Substitutions in a Minibinder Against SUMO1

The target was small ubiquitin-related modifier 1 (SUMO1).

Target sequence: MSDQEAKPSTEDLGDKKEGEYIKLKVIGQDSSEIHFKVKMTTHLKKLKESYCQRQGVPMNSLRFLFEGQRIADNHTPKELGMEEEDVIEVYQEQTGGHSTV

Starting sequence of the 63-residue binder: SKKERRRELKRMIKFAERKINERYMFIANPEKYPLLDEENPEKALREMIKEYKEILKELKKLQ

This is the structural model for those sequences.
Amino acid sequence: MSDQEAKPSTEDLGDKKEGEYIKLKVIGQDSSEIHFKVKMTTHLKKLKESYCQRQGVPMNSLRFLFEGQRIADNHTPKELGMEEEDVIEVYQEQTGGHSTV
Amino acid sequence: SKKERRRELKRMIKFAERKINERYMFIANPEKYPLLDEENPEKALREMIKEYKEILKELKKLQ
């Protein structure tokens, strides 16, 4: 008899396919949410492209922030320390100058 | 303790049931719940459901 009698195995409770993904909430300025399931090693360019396609806007028209930091195309959830249910905030790109010309 | 383990099993059963229901909702609402890195997102979600159903079956045997 193992020392874990009457205790279910946590590894058998793991969803092997599900465990490969985390869910990230992408929240737009209109309060809309899209919940992306991504692998920890997915390049977040793919999330950004999918979001822009669904919103019908060009890729370069939006910036994506995680904890106030801009998400680059080659970032992954693993590199940024993202966890299940983490939030990505989306803003309009506003890198242009404010000159009167 | 045996009482504490039965309470833990009940929580795990409810967890698995919730995950199944959520995955069915994801299948029904792919615009709001996209699954990236999958050629066939519905198939992947149904595999997750199958895994949870197998887990649920085993947990219910332990009650």

All structures and binding outcomes described here were predicted from models of the complex rather than measured.

The first mutant, Leu59Ile in the binder's second helix, was a predicted loss against the parent sequence, meaning the best design so far. Leu59 had only grazed target Leu13, and the mutant could not be placed reliably on the target. So marginal a contact did not explain the result.

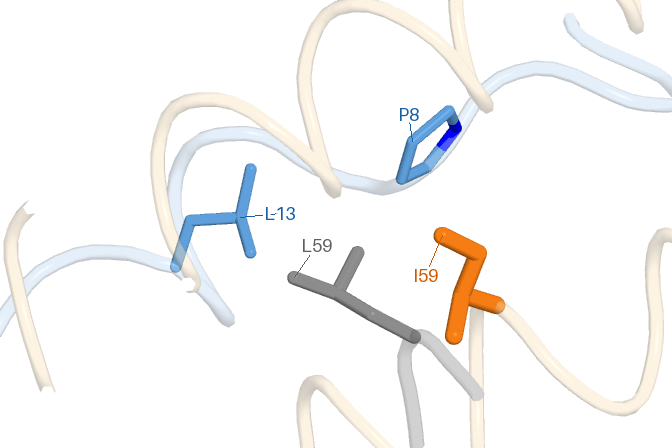
Leu59Ile overlaid on the parent's pose near target Pro8 and Leu13, with the old side chain gray, the new one orange and target residues blue. These views use one predicted model apiece and draw its polar contacts as dashes; the text goes by what most predictions agree on, which may be fewer bonds.

Pro34Asn, in the binder's strand, weakened predicted binding. Proline had rested against target Ile34, Phe36 and Arg54 and made a backbone hydrogen bond with target Lys37. The mutant's placement was uncertain, but a polar amide probably suited this largely nonpolar patch poorly.

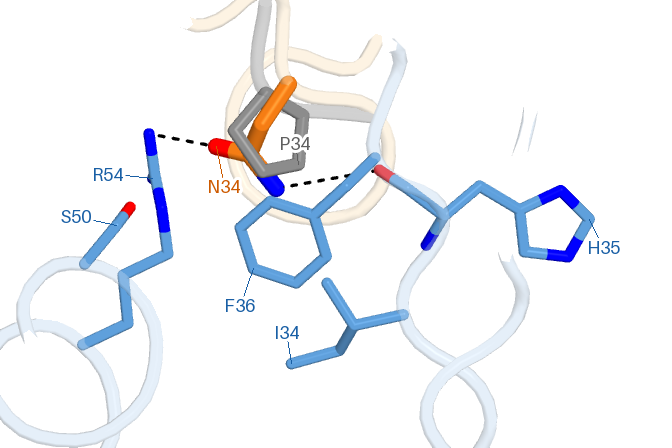
Pro34Asn beside target Ile34, Phe36 and Arg54.

With Tyr52Leu, in the second helix, computed binding moved downward. The tyrosine had lain against target Glu18, and no dependable arrangement emerged without it. Leucine may have been too short to replace the ring's broad surface.

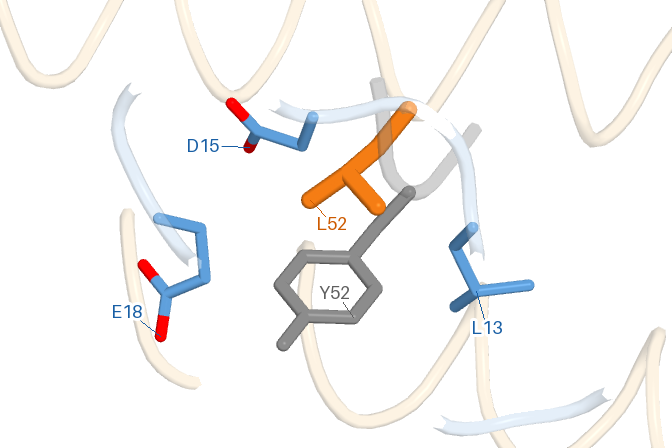
Tyr52Leu with target Leu13, Asp15 and Glu18.

The binder carrying Lys32Glu, in the loop before the strand, was predicted to underperform the parent sequence. Lys32 had bonded to target His35 backbone to backbone, which glutamate could also do in principle. The mutant's position was unresolved, although repulsion from nearby target Glu33 was a possible cause.

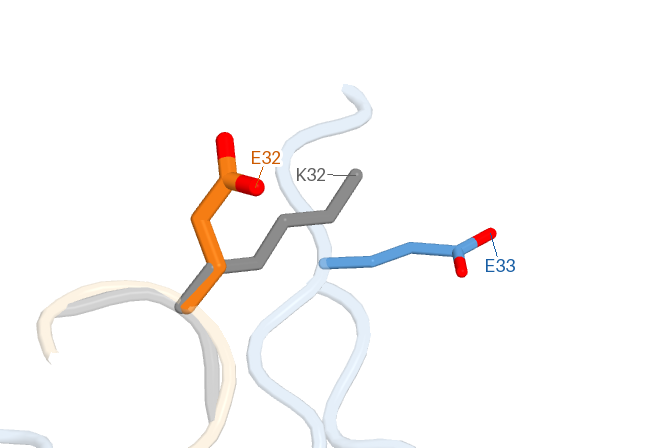
Lys32Glu near target Glu33.

The Asp37Gln mutant, altered in the loop after the strand, was expected to bind less well. Aspartate had touched target Lys39, hydrogen-bonded to target Thr42 and formed a salt bridge with target Lys46. No trustworthy complex resulted, but glutamine plausibly gave up the charge attraction without offering enough in return.

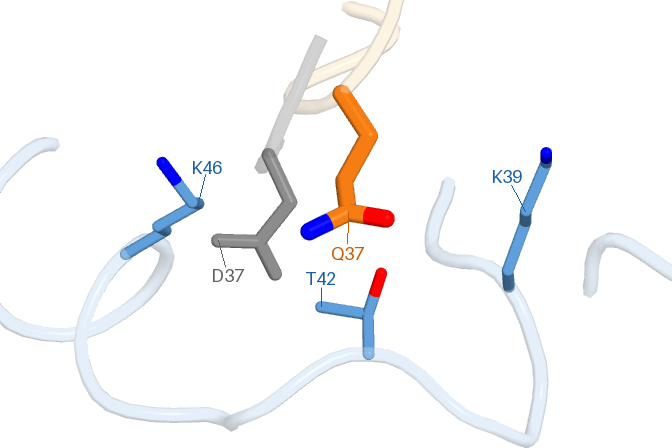
Asp37Gln among target Lys39, Thr42 and Lys46.

Pro30Asp, in the loop before the strand, counted as a loss in predicted binding. Proline had merely brushed target Arg54, and the mutant's binding mode was unclear. The contacts explained little, though proline's rigidity may have helped shape the loop.

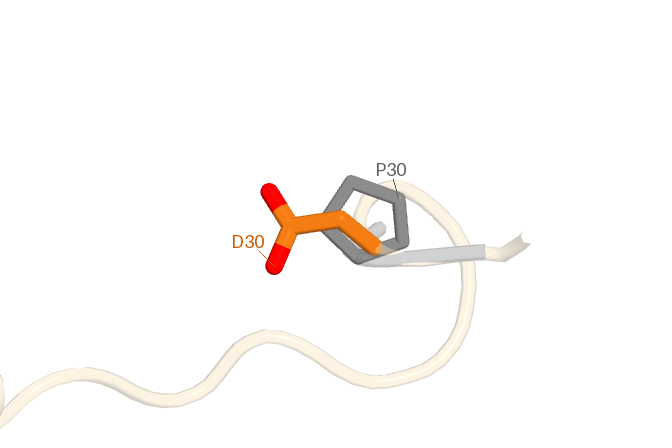
Pro30Asp overlaid on the parent's pose, with no target residue close enough to draw.

Glu38Ile, in the loop after the strand, and Tyr52His, in the second helix, together reduced modelled binding. Glu38 had formed a salt bridge with target Lys17 and a hydrogen bond with target Tyr21, neither possible for an isoleucine side chain. Histidine also shrank the ring that had met target Glu18. The mutant had no reliable placement, and neither substitution could be blamed alone.

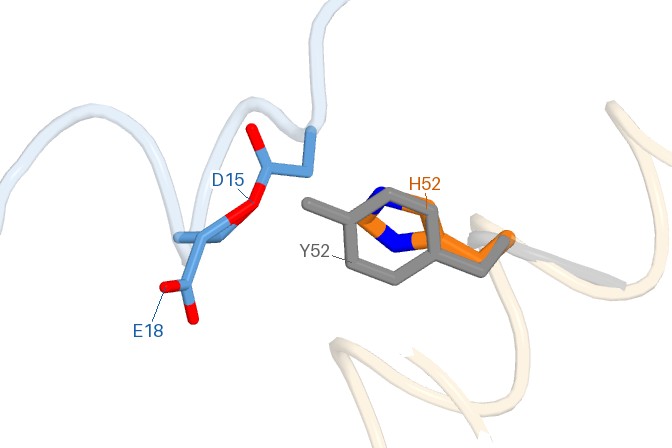
Tyr52His in the double mutant, overlaid on the parent's pose near target Asp15 and Glu18.

After Met48Arg, in the second helix, predicted binding fell. Methionine had nestled against target Lys17, Glu18 and Tyr21. Arginine's contacts could not be established, but it probably brought an unwelcome charge to a site suited to flexible, nonpolar packing.

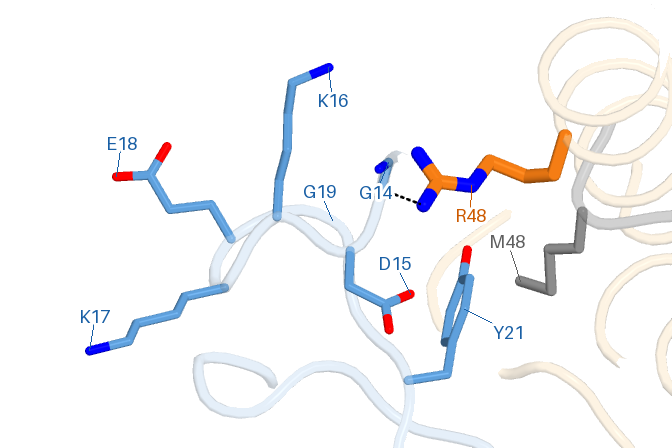
Met48Arg beside target Lys17, Glu18 and Tyr21.

The binder carrying Pro34Val, in the strand, outperformed the parent sequence in predicted binding. Valine kept the contacts with target Phe36, Arg54 and Lys37, lost that with target Ile34, and added a backbone hydrogen bond to target His35. Elsewhere, binder Glu31 lost its salt bridge to target Arg54, while target Glu18 lost contact with binder Met48 and came near the like charge of binder Glu22.

Unlike proline, valine has a backbone NH to donate in strand pairing. Asparagine has one too, so valine's nonpolar, β-branched side chain, which favors strands, probably mattered as well. This mutant became the parent sequence.

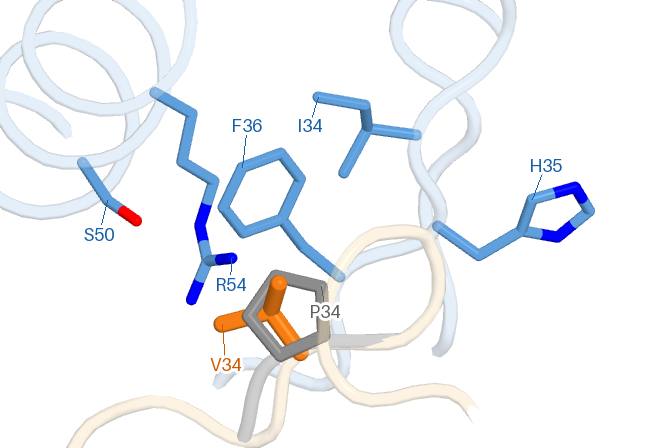
Pro34Val with target Ile34, His35, Phe36 and Arg54.

The Glu22Lys mutant, changed in the first helix, was predicted to bind far worse. Despite lying near target Glu18, the glutamate had formed salt bridges with target Lys23 and Lys37. The mutant found no convincing fit, presumably because reversing the charge turned these attractions into repulsions.

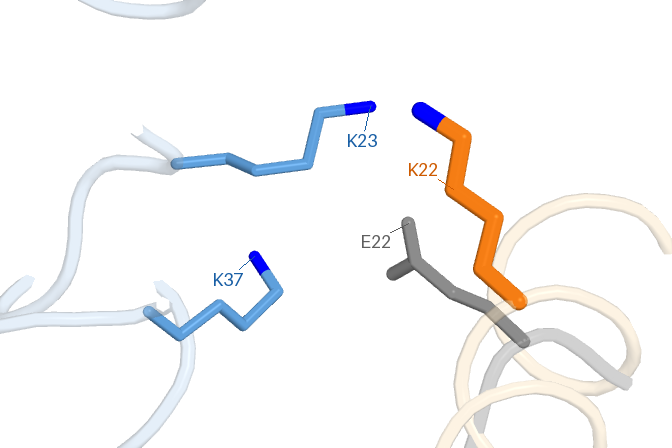
Glu22Lys beside target Lys23 and Lys37.

Arg23Asn in the first helix, combined with Lys43Glu in the second, was a large predicted gain. Arg23 had formed a salt bridge with target Glu18 but sat near the positive target Lys37, whereas neutral asparagine hydrogen-bonded to both. Binder Glu22 now leaned on target Lys37, and binder Lys19 gained a salt bridge to target Glu84, although it also approached target Lys37.

Binder position 43 made no lasting target contact before or after. Relief of repulsion at position 23 was therefore an attractive explanation, but the substitutions were never separated, and the shift in net charge could have contributed. Both were carried into the new parent sequence.

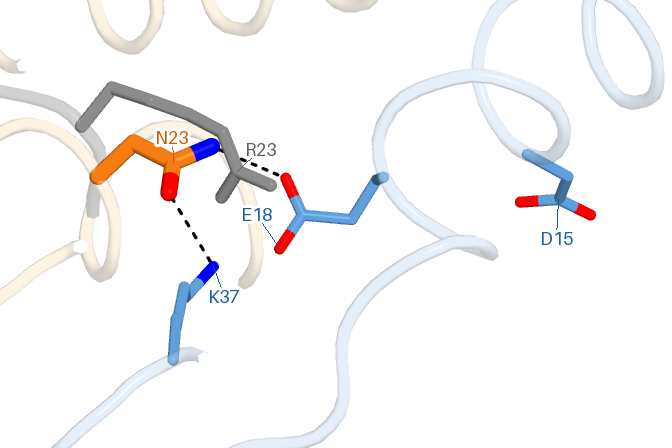
Arg23Asn with target Asp15, Glu18 and Lys37.

Leu59Ala, in the second helix, had essentially no effect on predicted binding and was not retained. Neither residue held a steady target contact, though binder Glu51 gained contacts with target Lys16 and Lys17, and binder Glu38 neared the like-charged target Glu20. Leucine appeared dispensable in this parent.

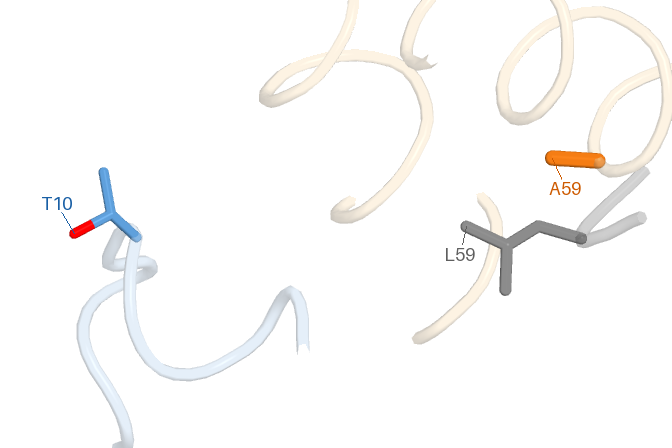
Leu59Ala near target Thr10.

With Val34Ile, in the strand, computed binding stayed about level. Isoleucine preserved the backbone bonds to target His35 and Lys37 and the packing against target Phe36 and Arg54. The site seemed to accept either β-branched hydrophobic residue, and valine stayed.

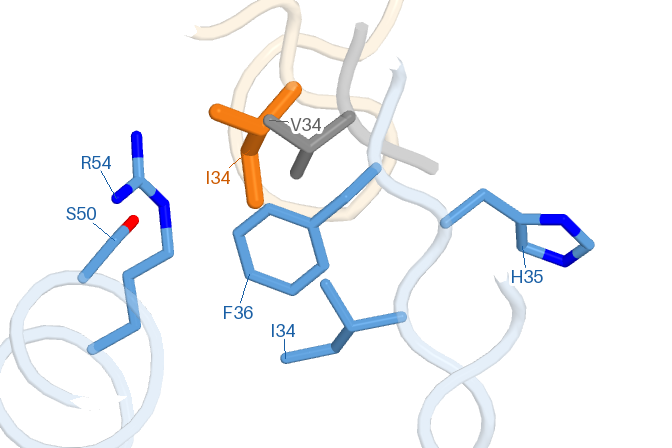
Val34Ile with target His35, Phe36 and Arg54.

The binder carrying Leu36Tyr, just after the strand, fell far short of the parent sequence in predicted binding. Leucine had fitted among target Phe36, Val38, Lys46 and Leu47. Tyrosine reached target Ser50 and hydrogen-bonded to the backbone of target Lys46, but lost target Phe36 and Val38. Its ring was probably too large to settle into this hydrophobic pocket.

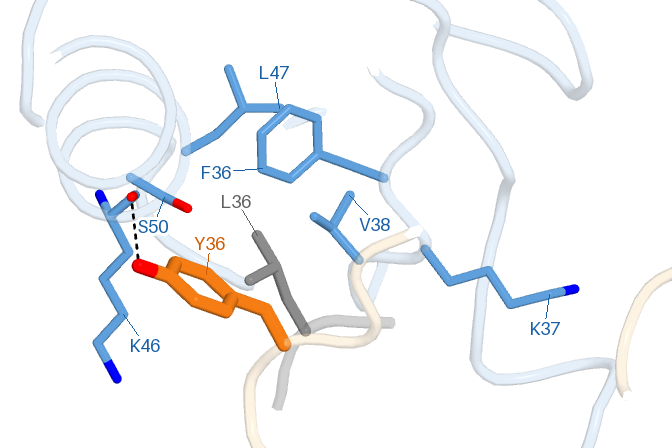
Leu36Tyr among target Phe36, Val38, Lys46, Leu47 and Ser50.

The Asp37Trp mutant, in the same loop, was expected to bind more weakly. Tryptophan kept a hydrogen bond to target Thr42 and lay against target Lys46, but the salt bridge and the contact with target Lys39 disappeared. Binder Glu22 also lost its packing against target Lys37. The added bulk apparently did not repay these losses.

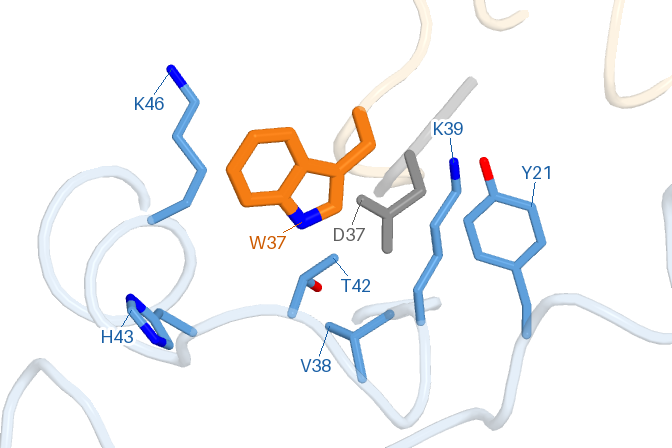
Asp37Trp near target Lys39, Thr42 and Lys46.

Leu36Val was judged neutral for predicted binding and was not adopted. Valine no longer reached target Leu47 but still met target Phe36, Val38 and Lys46, while binder Glu47 and Glu51 gained contacts around target Lys16 and Lys17. Comparison with tyrosine suggested that contact with target Phe36 and Val38 mattered more than reaching Leu47.

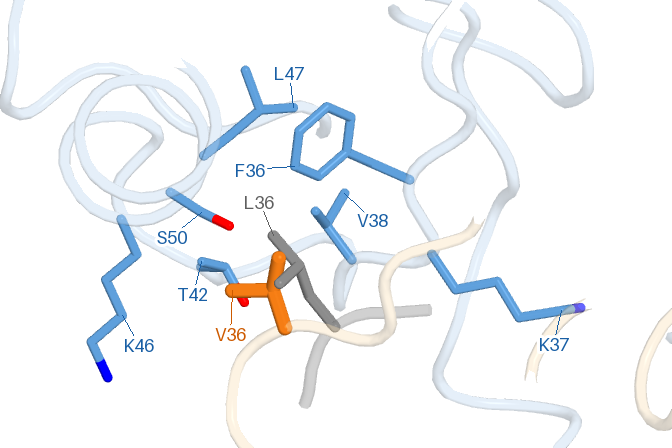
Leu36Val among target Phe36, Val38, Lys46 and Leu47.

Asp37Tyr left modelled binding about unchanged. Tyrosine gave up the salt bridge but spread across target Val38, Lys39, Thr42 and Lys46 and hydrogen-bonded to the backbone of target His43, while binder Leu36 lost touch with target Val38. The new contacts may have compensated for the missing charge in a way glutamine and tryptophan could not. The parent sequence kept aspartate.

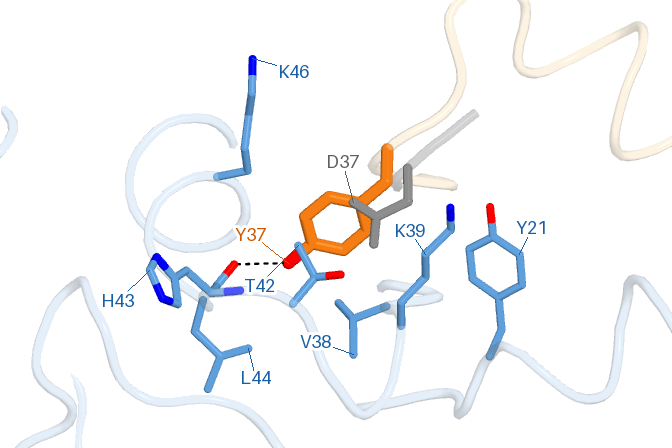
Asp37Tyr with target Val38, Lys39, Thr42, His43 and Lys46.

After Glu22Tyr in the first helix and Tyr33Glu in the strand, predicted binding dropped sharply. Tyr22 only skimmed target Lys23, forfeiting the salt bridges to it and to target Lys37, and binder Lys19 lost its bridge to target Glu84. Binder Glu33 still lay against target His35 and added a hydrogen bond to it. Together with Glu22Lys, this pointed toward position 22, although a cost from Tyr33Glu could not be excluded.

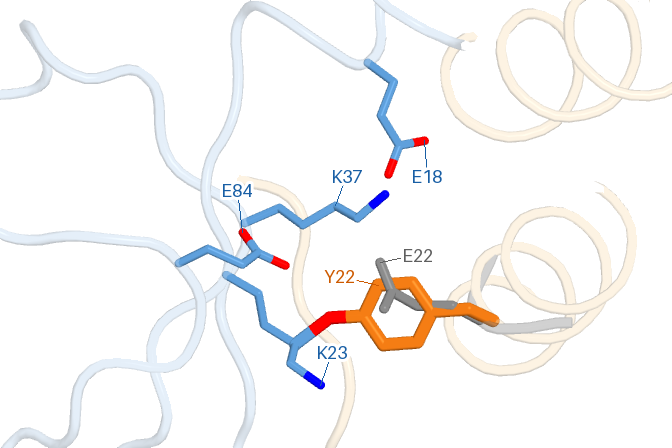
Glu22Tyr near target Glu18, Lys23, Lys37 and Glu84.

The best design overall combined Arg23Asn, Pro34Val and Lys43Glu. Its interface was modelled with confidence, and it was predicted to bind far better than the starting design.

Final sequence: SKKERRRELKRMIKFAERKINENYMFIANPEKYVLLDEENPEEALREMIKEYKEILKELKKLQ

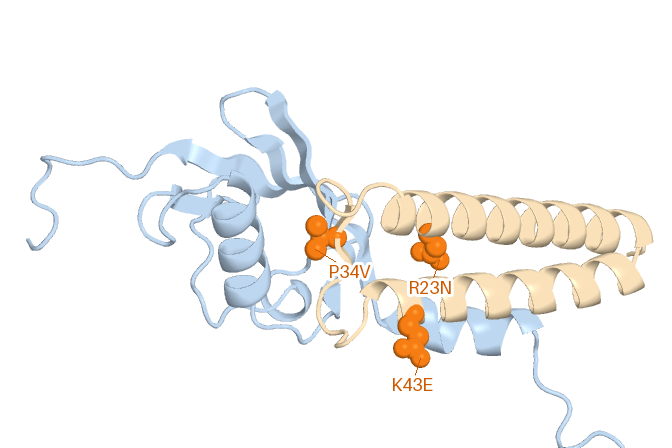
The final complex, with the target pale blue, the binder pale orange, and the Arg23Asn, Pro34Val and Lys43Glu side chains as orange spheres.

The predictions favored a binder whose residues 32, 34 and 36 paired through the backbone with target His35 and Lys37. Binder position 34 did best with valine or isoleucine against target Phe36, and position 36 with leucine or valine against target Phe36 and Val38. Around this core, the favored binder answered the target's lysines with acids: Glu22 for target Lys23 and Lys37, Glu38 for target Lys17, and Asp37 for target Lys46, with tyrosine an acceptable alternative at 37. Neutral Asn23, tested only alongside Glu43, linked target Glu18 and Lys37, while binder Met48 and Tyr52 supplied packing around target Glu18.

The predictions disfavored a positive charge at binder positions 22 and 48, acids at 30 and 32, asparagine or proline at 34, a bulky ring at 36, glutamine or tryptophan at 37, and a smaller side chain at 52.